Target, the H/ACA RNA-protein complex protein Gar1 from the TACK group: MESKPRLGAALHVSSSSGNLILKAEGKIRIGDAVYDGDGAKVGTVFDIFGPVSTPFVSVKPRVNAPERYVGAPLFSSRGRG

Starting nanobody, numbered sequentially along the chain: QVQLQESGGGLVQAGGSLRLSCAASGNVFSDDLMGWYRQAPGKEREFVAGIIFIYTVYADSVKGRFTISRDNAKNTVYLQMNSLKPEDTAVYYCAARVLRTRLQYWGQGTQVTVSS

Modelled complex:
Amino acid sequence: MESKPRLGAALHVSSSSGNLILKAEGKIRIGDAVYDGDGAKVGTVFDIFGPVSTPFVSVKPRVNAPERYVGAPLFSSRGRG
Amino acid sequence: QVQLQESGGGLVQAGGSLRLSCAASGNVFSDDLMGWYRQAPGKEREFVAGIIFIYTVYADSVKGRFTISRDNAKNTVYLQMNSLKPEDTAVYYCAARVLRTRLQYWGQGTQVTVSS
């Protein structure tokens, strides 16, 4: 499996939106696809907010029971740049 | 609709402390982001600190000196500012980001002036 850039670890599922919340470790845009460690699509970036250098990211899940990803690393389709 | 009201700003000597408060009215939930930005004259508004659920985040320039906290019963966010420096002088704005709607709300700002 080639290295997809690590987006960050999921922190929690927002009770108000149902989205996965994480702190970004790399570059990202709203609408980007988000993957698990096996390369399966978990969802898409819904919102980016907070500090510019290490923003929080809200991911709209494409999977059932997204809470199972809390604590797991997530990956983005975007490369280094 | 969300309304934010800051208080606690003022004039303080370098090395001193201030505590800012931001009372929120309207529908802001504990899993929405609340926080503080600041804007010095001639500069762009910059992120200072935020709290979402149980997680806090700080700008590098304030880590170890500022502490954000939230009292959910009062719907109020606090910024404890210690070891203040003249470069901390700015208008401090409370902000809330409602995650469901992606709407950002701002207070009117409170002036913090740190003299040497």

All structures and binding effects here are computed by a model rather than measured.

## Trial 1: positions 33, 97 and 102

The substitutions are L to S at position 33 in CDR1, and R to F at 97 and R to L at 102 in CDR3. Per the model, they probably lower affinity sharply, so the starting design remains the baseline.

In the baseline, L33 and R97 lie against the target's F49, R97 forms a salt bridge with its D47, and R102 hydrogen-bonds to its F46 backbone. The variant cannot be placed reliably. Losing nonpolar bulk and polar contacts together may be responsible.

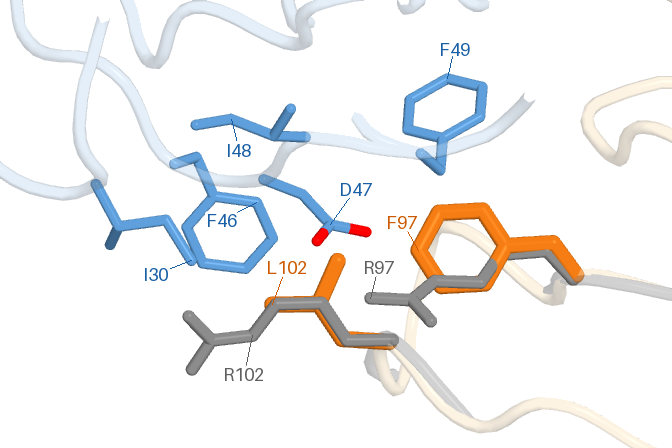
R to L at 102 and R to F at 97, laid onto the baseline pose near target F46, D47 and F49, with old side chains gray, new ones orange and target residues blue. These views use one predicted model apiece and draw its polar contacts as dashes; the description keeps to bonds found in a majority of the models.

## Trial 2: positions 31, 57 and 97

This trial makes D to N at position 31, V to F at 57 and R to M at 97. The predicted grip is much looser, and the baseline stands.

The binder's D31 hydrogen-bonds to the target's S14, S15 and S16, while V57 in CDR2 rests on the target's P51 and F56. Asparagine is a weaker hydrogen-bond acceptor, phenylalanine is bulkier, and methionine cannot form a salt bridge. Any could matter, and no dependable pose emerges to distinguish them.

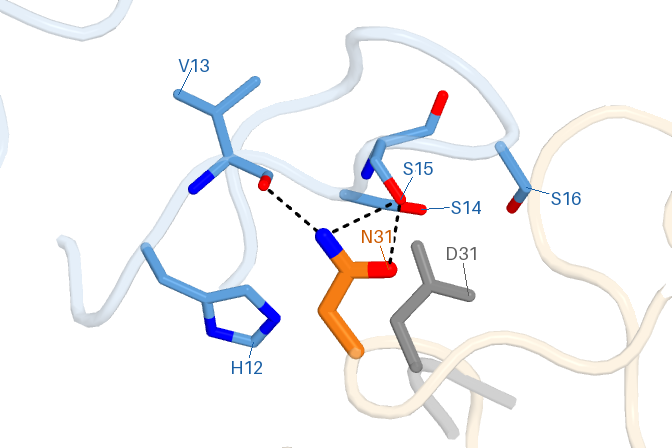
D to N at 31, beside target S14, S15 and S16.

## Trial 3: positions 29 and 55

With F to I at position 29 in CDR1 and Y to F at 55 in CDR2, computed binding is about level with the baseline, which is kept.

The binder's I29 still touches the target's S16. F55 loses tyrosine's hydrogen bond to the target's L11 backbone but keeps contact with L11 and H12 and reaches F56. Nearby hydrogen bonds also rearrange, so the hydroxyl seems dispensable or its loss is offset.

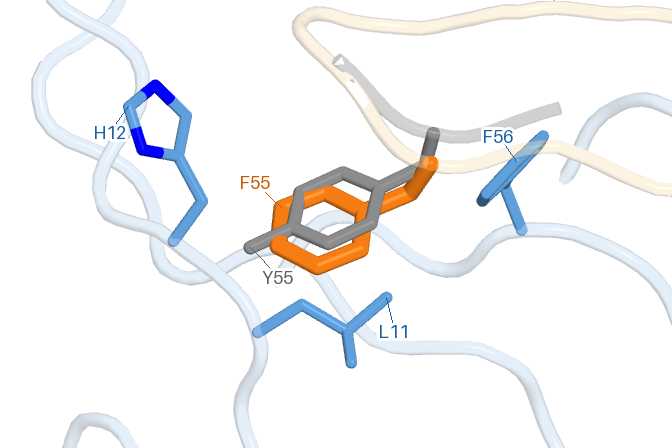
Y to F at 55, beside target L11, H12 and F56.

## Trial 4: positions 31 and 97

Next come D to E at position 31 and R to K at 97. The predicted verdict is an impaired binder, and neither is kept.

Both preserve charge but alter reach, and the model finds no trustworthy pose. Glutamate may be too long to reproduce aspartate's bonds to the target's serines, or lysine may suit its D47 less well.

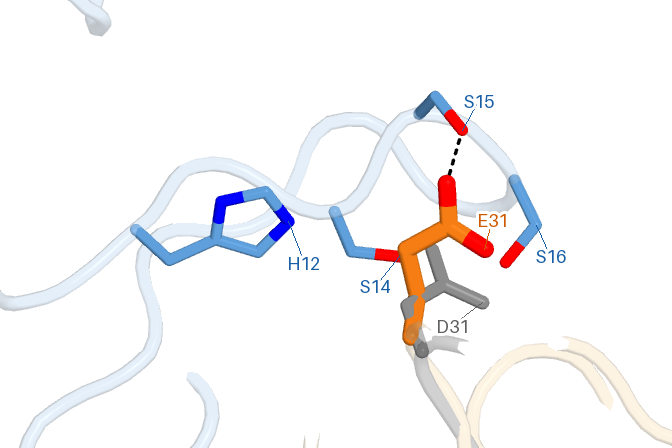
D to E at 31, beside target S14, S15 and S16.

## Trial 5: positions 57 and 102

Per the model, V to S at position 57 with R to I at 102 probably lowers affinity. The baseline is unchanged.

Serine offers less nonpolar surface to the target's P51 and F56, and isoleucine's side chain cannot hydrogen-bond to its F46 backbone. Either loss is a plausible cause, though the variant's placement is too uncertain to tell.

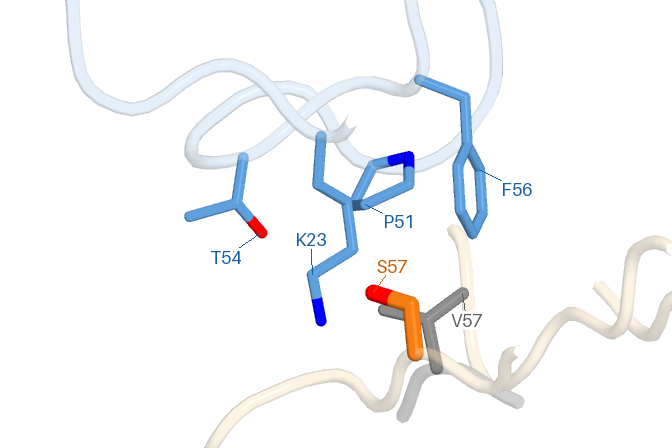
V to S at 57, near target P51 and F56.

## Trial 6: positions 55 and 97

The variant with Y to H at position 55 and R to K at 97 has a predicted grip no tighter or looser than before, and is set aside.

H55 touches the target's L11 and hydrogen-bonds to its H12 instead of the L11 backbone. K97 retains the salt bridge to target D47 and the contact with F49. Since lysine can fill this role, E31 becomes the likelier culprit in trial 4.

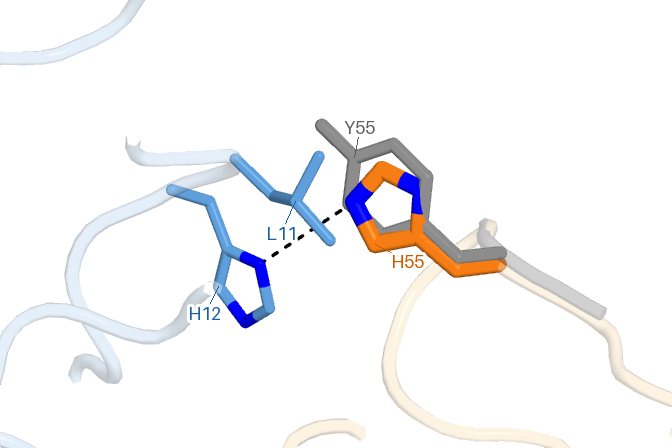
Y to H at 55, beside target L11 and H12.

## Trial 7: positions 55 and 97

Here the substitutions are Y to A at position 55 and R to Y at 97. The computed outcome is positive for binding, and this variant becomes the baseline.

A55 only grazes the target's L11 and F56. Y97 replaces the salt bridge with a hydrogen bond to target D47 and lies against both D47 and F49. A ring with a polar tip plausibly suits these acidic and aromatic neighbors, although the contribution of alanine cannot be separated.

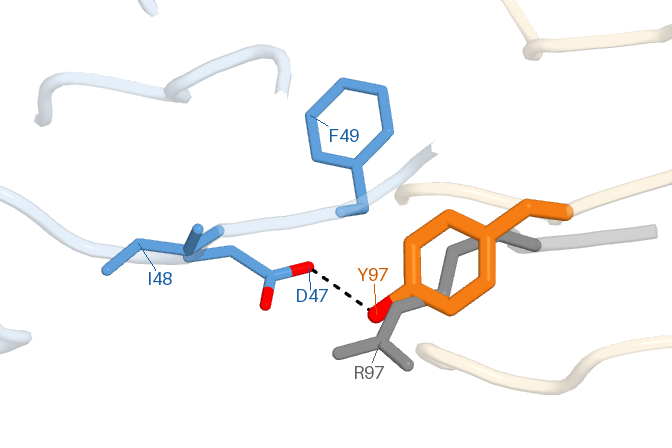
R to Y at 97, beside target D47 and F49.

## Trial 8: positions 52 and 97

This trial pairs I to Y at position 52 in CDR2 with Y to F at 97. The model rates the binder about equivalent, so I52 and Y97 stay.

I52 touches the target's H12, F49 and F56; tyrosine adds L11, I21 and a hydrogen bond to H12. Meanwhile F97 loses target D47, and the binder's R102 loses its packing against target F46 and D47. The gains and losses may cancel.

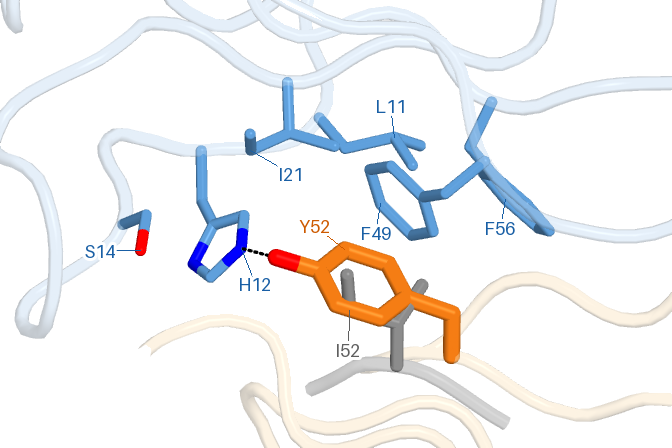
I to Y at 52, among target L11, H12, I21, F49 and F56.

## Trial 9: positions 33 and 53

Per the model, L to Q at position 33 with F to I at 53 in CDR2 probably lowers affinity greatly. Both are dropped.

The baseline's L33 sits against the target's F49 and F56, and F53 against its H12. No reliable pose is found for the variant. A polar amide may fit the aromatic patch poorly, and isoleucine lacks a flat ring to lay against histidine.

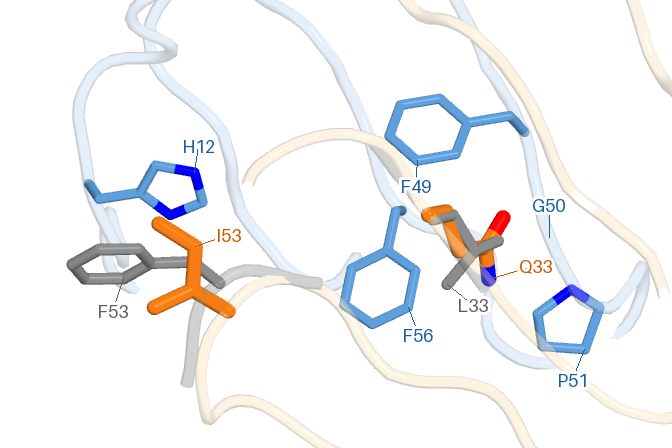
L to Q at 33 and F to I at 53, near target H12, F49 and F56.

## Trial 10: positions 31, 55 and 100

The substitutions are D to Y at position 31, A to H at 55 and R to V at 100 in CDR3. The predicted grip is essentially unchanged, and the baseline holds.

Y31 trades aspartate's hydrogen bonds for packing along target residues H12 to S15. V100 touches the target's S16, whose backbone arginine had bonded. H55 gains hydrogen bonds to target H12 and the L11 backbone. These exchanges may balance, suggesting that aspartate is not indispensable at 31.

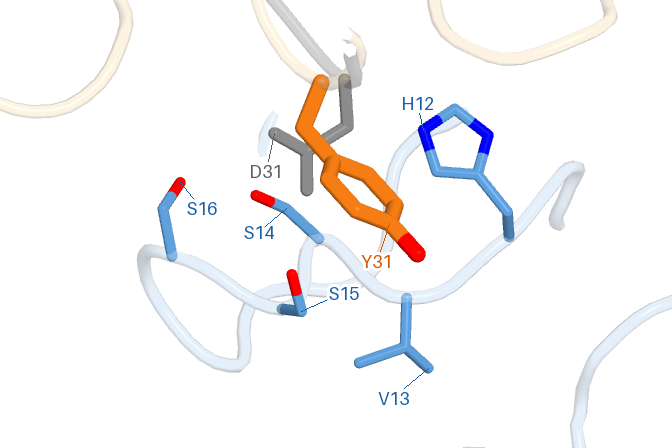
D to Y at 31, along target H12, V13, S14 and S15.

## Trial 11: positions 33 and 52

For L to F at position 33 with I to M at 52, the computed effect on binding is negative. The baseline stays.

Both keep their old partners, while F33 adds the target's G50 and P51 and M52 adds its I21. The contact changes do not explain the decline; evidently, touching more residues need not mean a better fit.

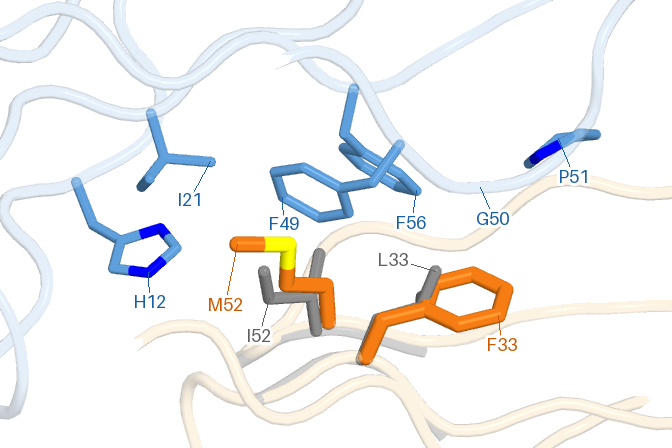
I to M at 52 and L to F at 33, near target I21, F49, P51 and F56.

## Trial 12: positions 33 and 52

Now come L to I at position 33 and I to L at 52. The predicted verdict is a badly impaired binder, which is discarded.

Both original residues meet the target's F49 and F56, and the variant has no credible pose. The swap preserves size and hydrophobicity while moving the branch points, so this patch appears sensitive to shape.

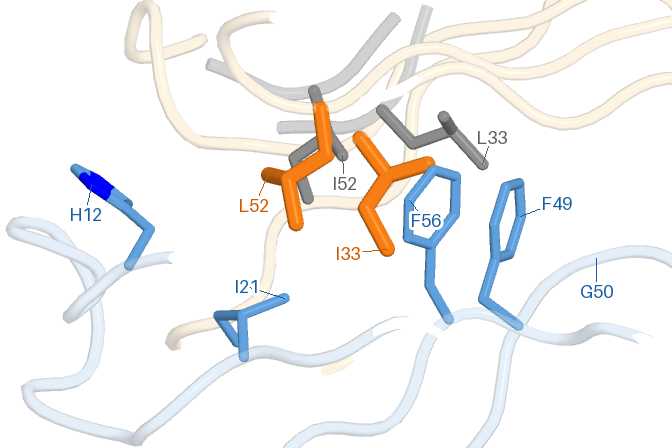
I to L at 52 and L to I at 33, near target F49 and F56.

## Trial 13: positions 52 and 97

Per the model, I to L at position 52 with Y to R at 97 probably lowers affinity. The baseline is retained.

L52 keeps isoleucine's partners and adds the target's I21, while R97 restores the salt bridge to its D47. The decline fits a preference for tyrosine at 97, but leucine also appears in trial 12 and may share responsibility.

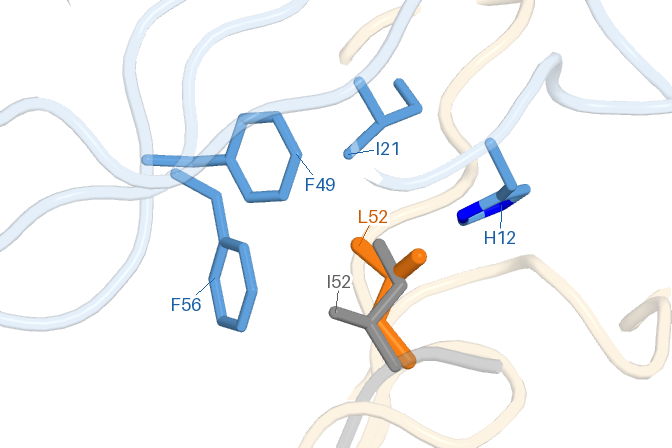
I to L at 52, among target H12, I21, F49 and F56.

## Trial 14: positions 31, 55 and 97

With D to T at position 31, A to K at 55 and Y to S at 97, the modelled grip is far looser. None is carried forward.

The variant's position on the target is unresolved. Threonine may not sustain the bonds to the target's serines, lysine brings charge near its L11 and F56, and serine is probably too short to span its D47 and F49.

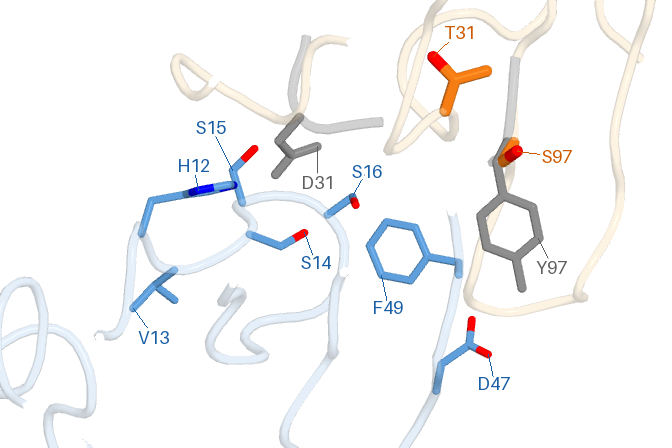
D to T at 31 and Y to S at 97, laid onto the baseline pose near target S14, S15, S16, D47 and F49.

## Trial 15: positions 29 and 99

This trial makes F to L at position 29 and L to Y at 99 in CDR3. The computed outcome is strongly negative for binding, leaving the baseline in place.

F29 only brushes the target's S16, whereas L99 nestles against its I21 and F49. Crowding by the larger tyrosine is therefore the likelier cause, though there is no firm pose to confirm it.

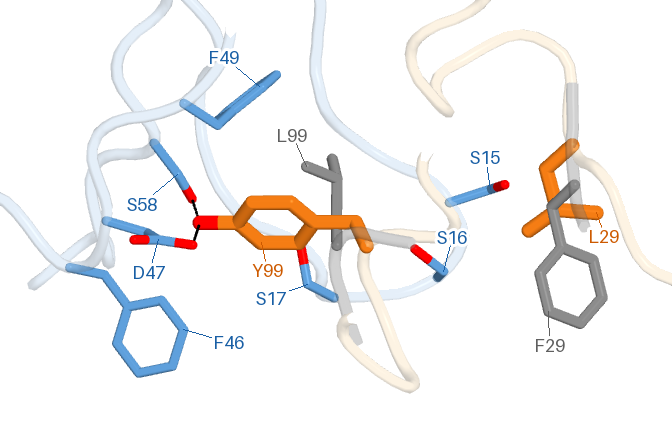
L to Y at 99 and F to L at 29, near target S16 and F49.

## Trial 16: positions 29, 55 and 57

The substitutions are F to N at position 29, A to H at 55 and V to D at 57. The predicted verdict is a greatly improved binder, and all three enter the baseline.

N29 makes no lasting target contact. H55 lies against the target's L11 and H12, hydrogen-bonding to the L11 backbone and to H12. D57 leaves target P51 and F56 for a salt bridge with K23. Since H55 also appears in the level trials 6 and 10, this charge pair is a likely contributor, perhaps acting together with the histidine.

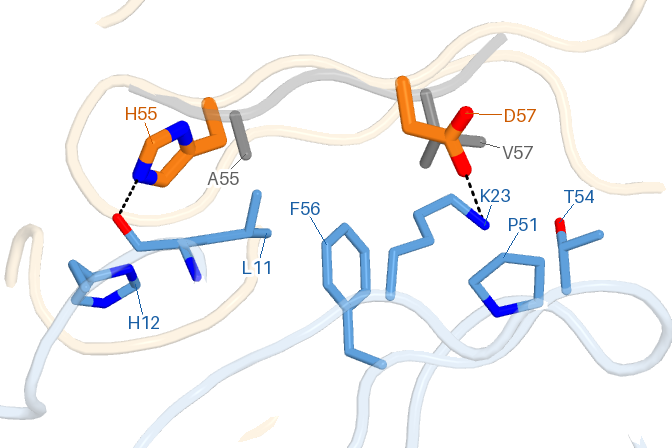
V to D at 57 and A to H at 55, beside target L11, H12 and K23.

## Trial 17: positions 33 and 53

Per the model, L to M at position 33 with F to R at 53 probably lowers affinity sharply. The baseline stands.

M33 still meets the target's F49 and F56, and R53 touches its H12 and bonds to its V13 backbone. However, the binder's H55 loses its bond to target L11, and D31 loses side-chain bonds to target S14 and S16 while gaining one to S15. Disturbing these neighbors may outweigh the additions.

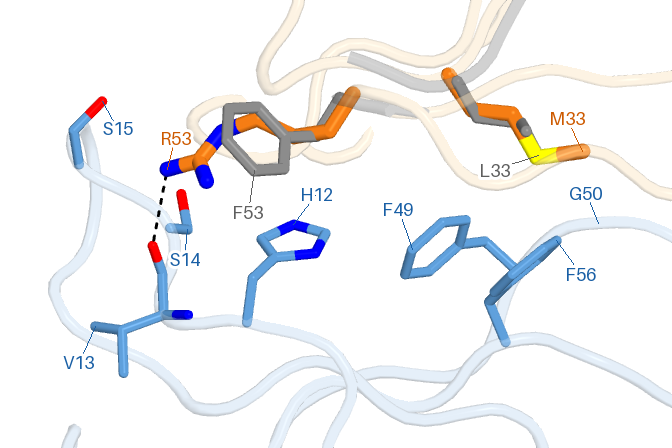
L to M at 33 and F to R at 53, near target H12, V13, F49 and F56.

## Trial 18: positions 31 and 57

The variant with D to N at both positions 31 and 57 has a much looser predicted grip and is not kept.

N31 bonds only to the target's S15, losing S14 and S16. N57 gives up the salt bridge to target K23 for a hydrogen bond to T54. Shape hardly changes, so the negative charge likely matters at one or both sites.

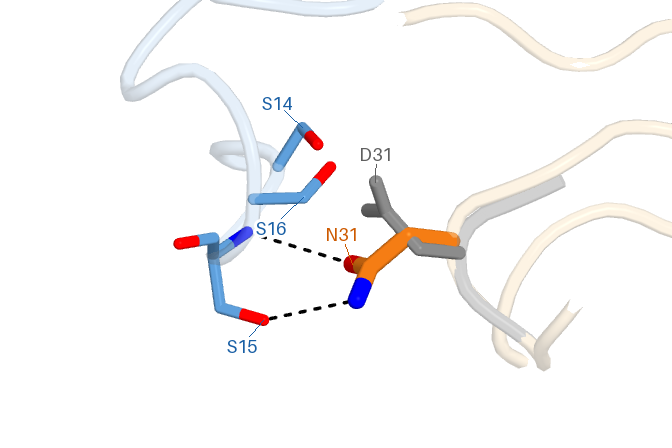
D to N at 31, beside target S14, S15 and S16.

## Trial 19: positions 53, 55 and 101

Here the substitutions are F to G at position 53, H to Y at 55 and T to I at 101 in CDR3. Computed binding is weaker, and the baseline is unchanged.

G53 scarcely reaches the target's H12. Y55 touches target L11, K23 and F56 but lacks histidine's hydrogen bonds, and neither residue at 101 holds a steady contact. Reduced engagement of H12 from both 53 and 55 is a plausible explanation.

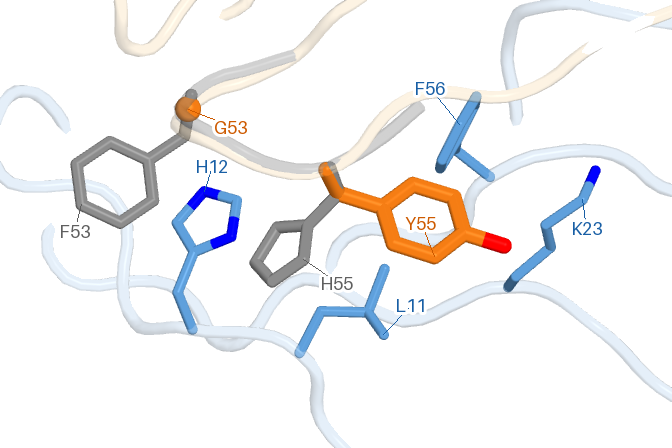
H to Y at 55 and F to G at 53, near target L11, H12, K23 and F56.

## What the predictions favor

The best design comes from trial 16 and differs from the start by F to N at position 29, Y to H at 55, V to D at 57 and R to Y at 97. Its predicted binding is far better than the starting design's, with moderate confidence in the modelled interface.

Final sequence: QVQLQESGGGLVQAGGSLRLSCAASGNVNSDDLMGWYRQAPGKEREFVAGIIFIHTDYADSVKGRFTISRDNAKNTVYLQMNSLKPEDTAVYYCAAYVLRTRLQYWGQGTQVTVSS

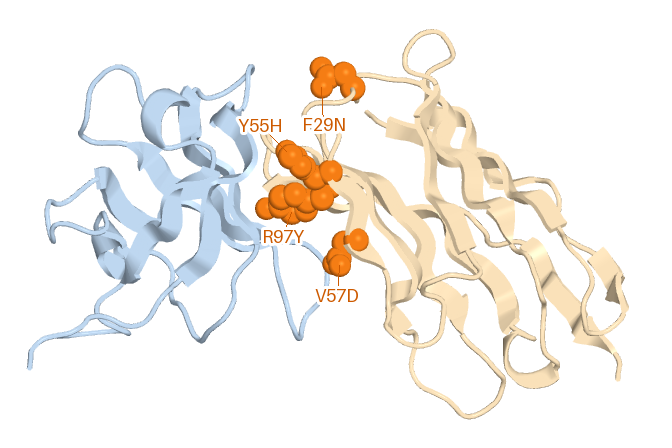
The final complex, with the target pale blue, the binder pale orange and side chains that differ from the start as orange spheres.

The predictions favor closely fitting nonpolar side chains over the target's strand residues F49 and F56: L33 and I52 meet both, and L99 meets F49. The binder's framework residue F47 adds contact with target P51.

Around that patch, they favor matched polar partners. D31 hydrogen-bonds along the target's S14 to S16, H55 bonds to its L11 and H12 while F53 rests against H12, and D57 pairs with its K23. Y97 spans target D47 and F49, and R102 engages the same D47 and the F46 backbone. Position 29 appears tolerant.

Because substitutions are always tested in groups, individual preferences remain inferences. The predictions argue against replacing L33 or F53, enlarging L99, neutralizing both aspartates at 31 and 57, putting an aliphatic residue at 102, or choosing a side chain merely because it touches more of the target.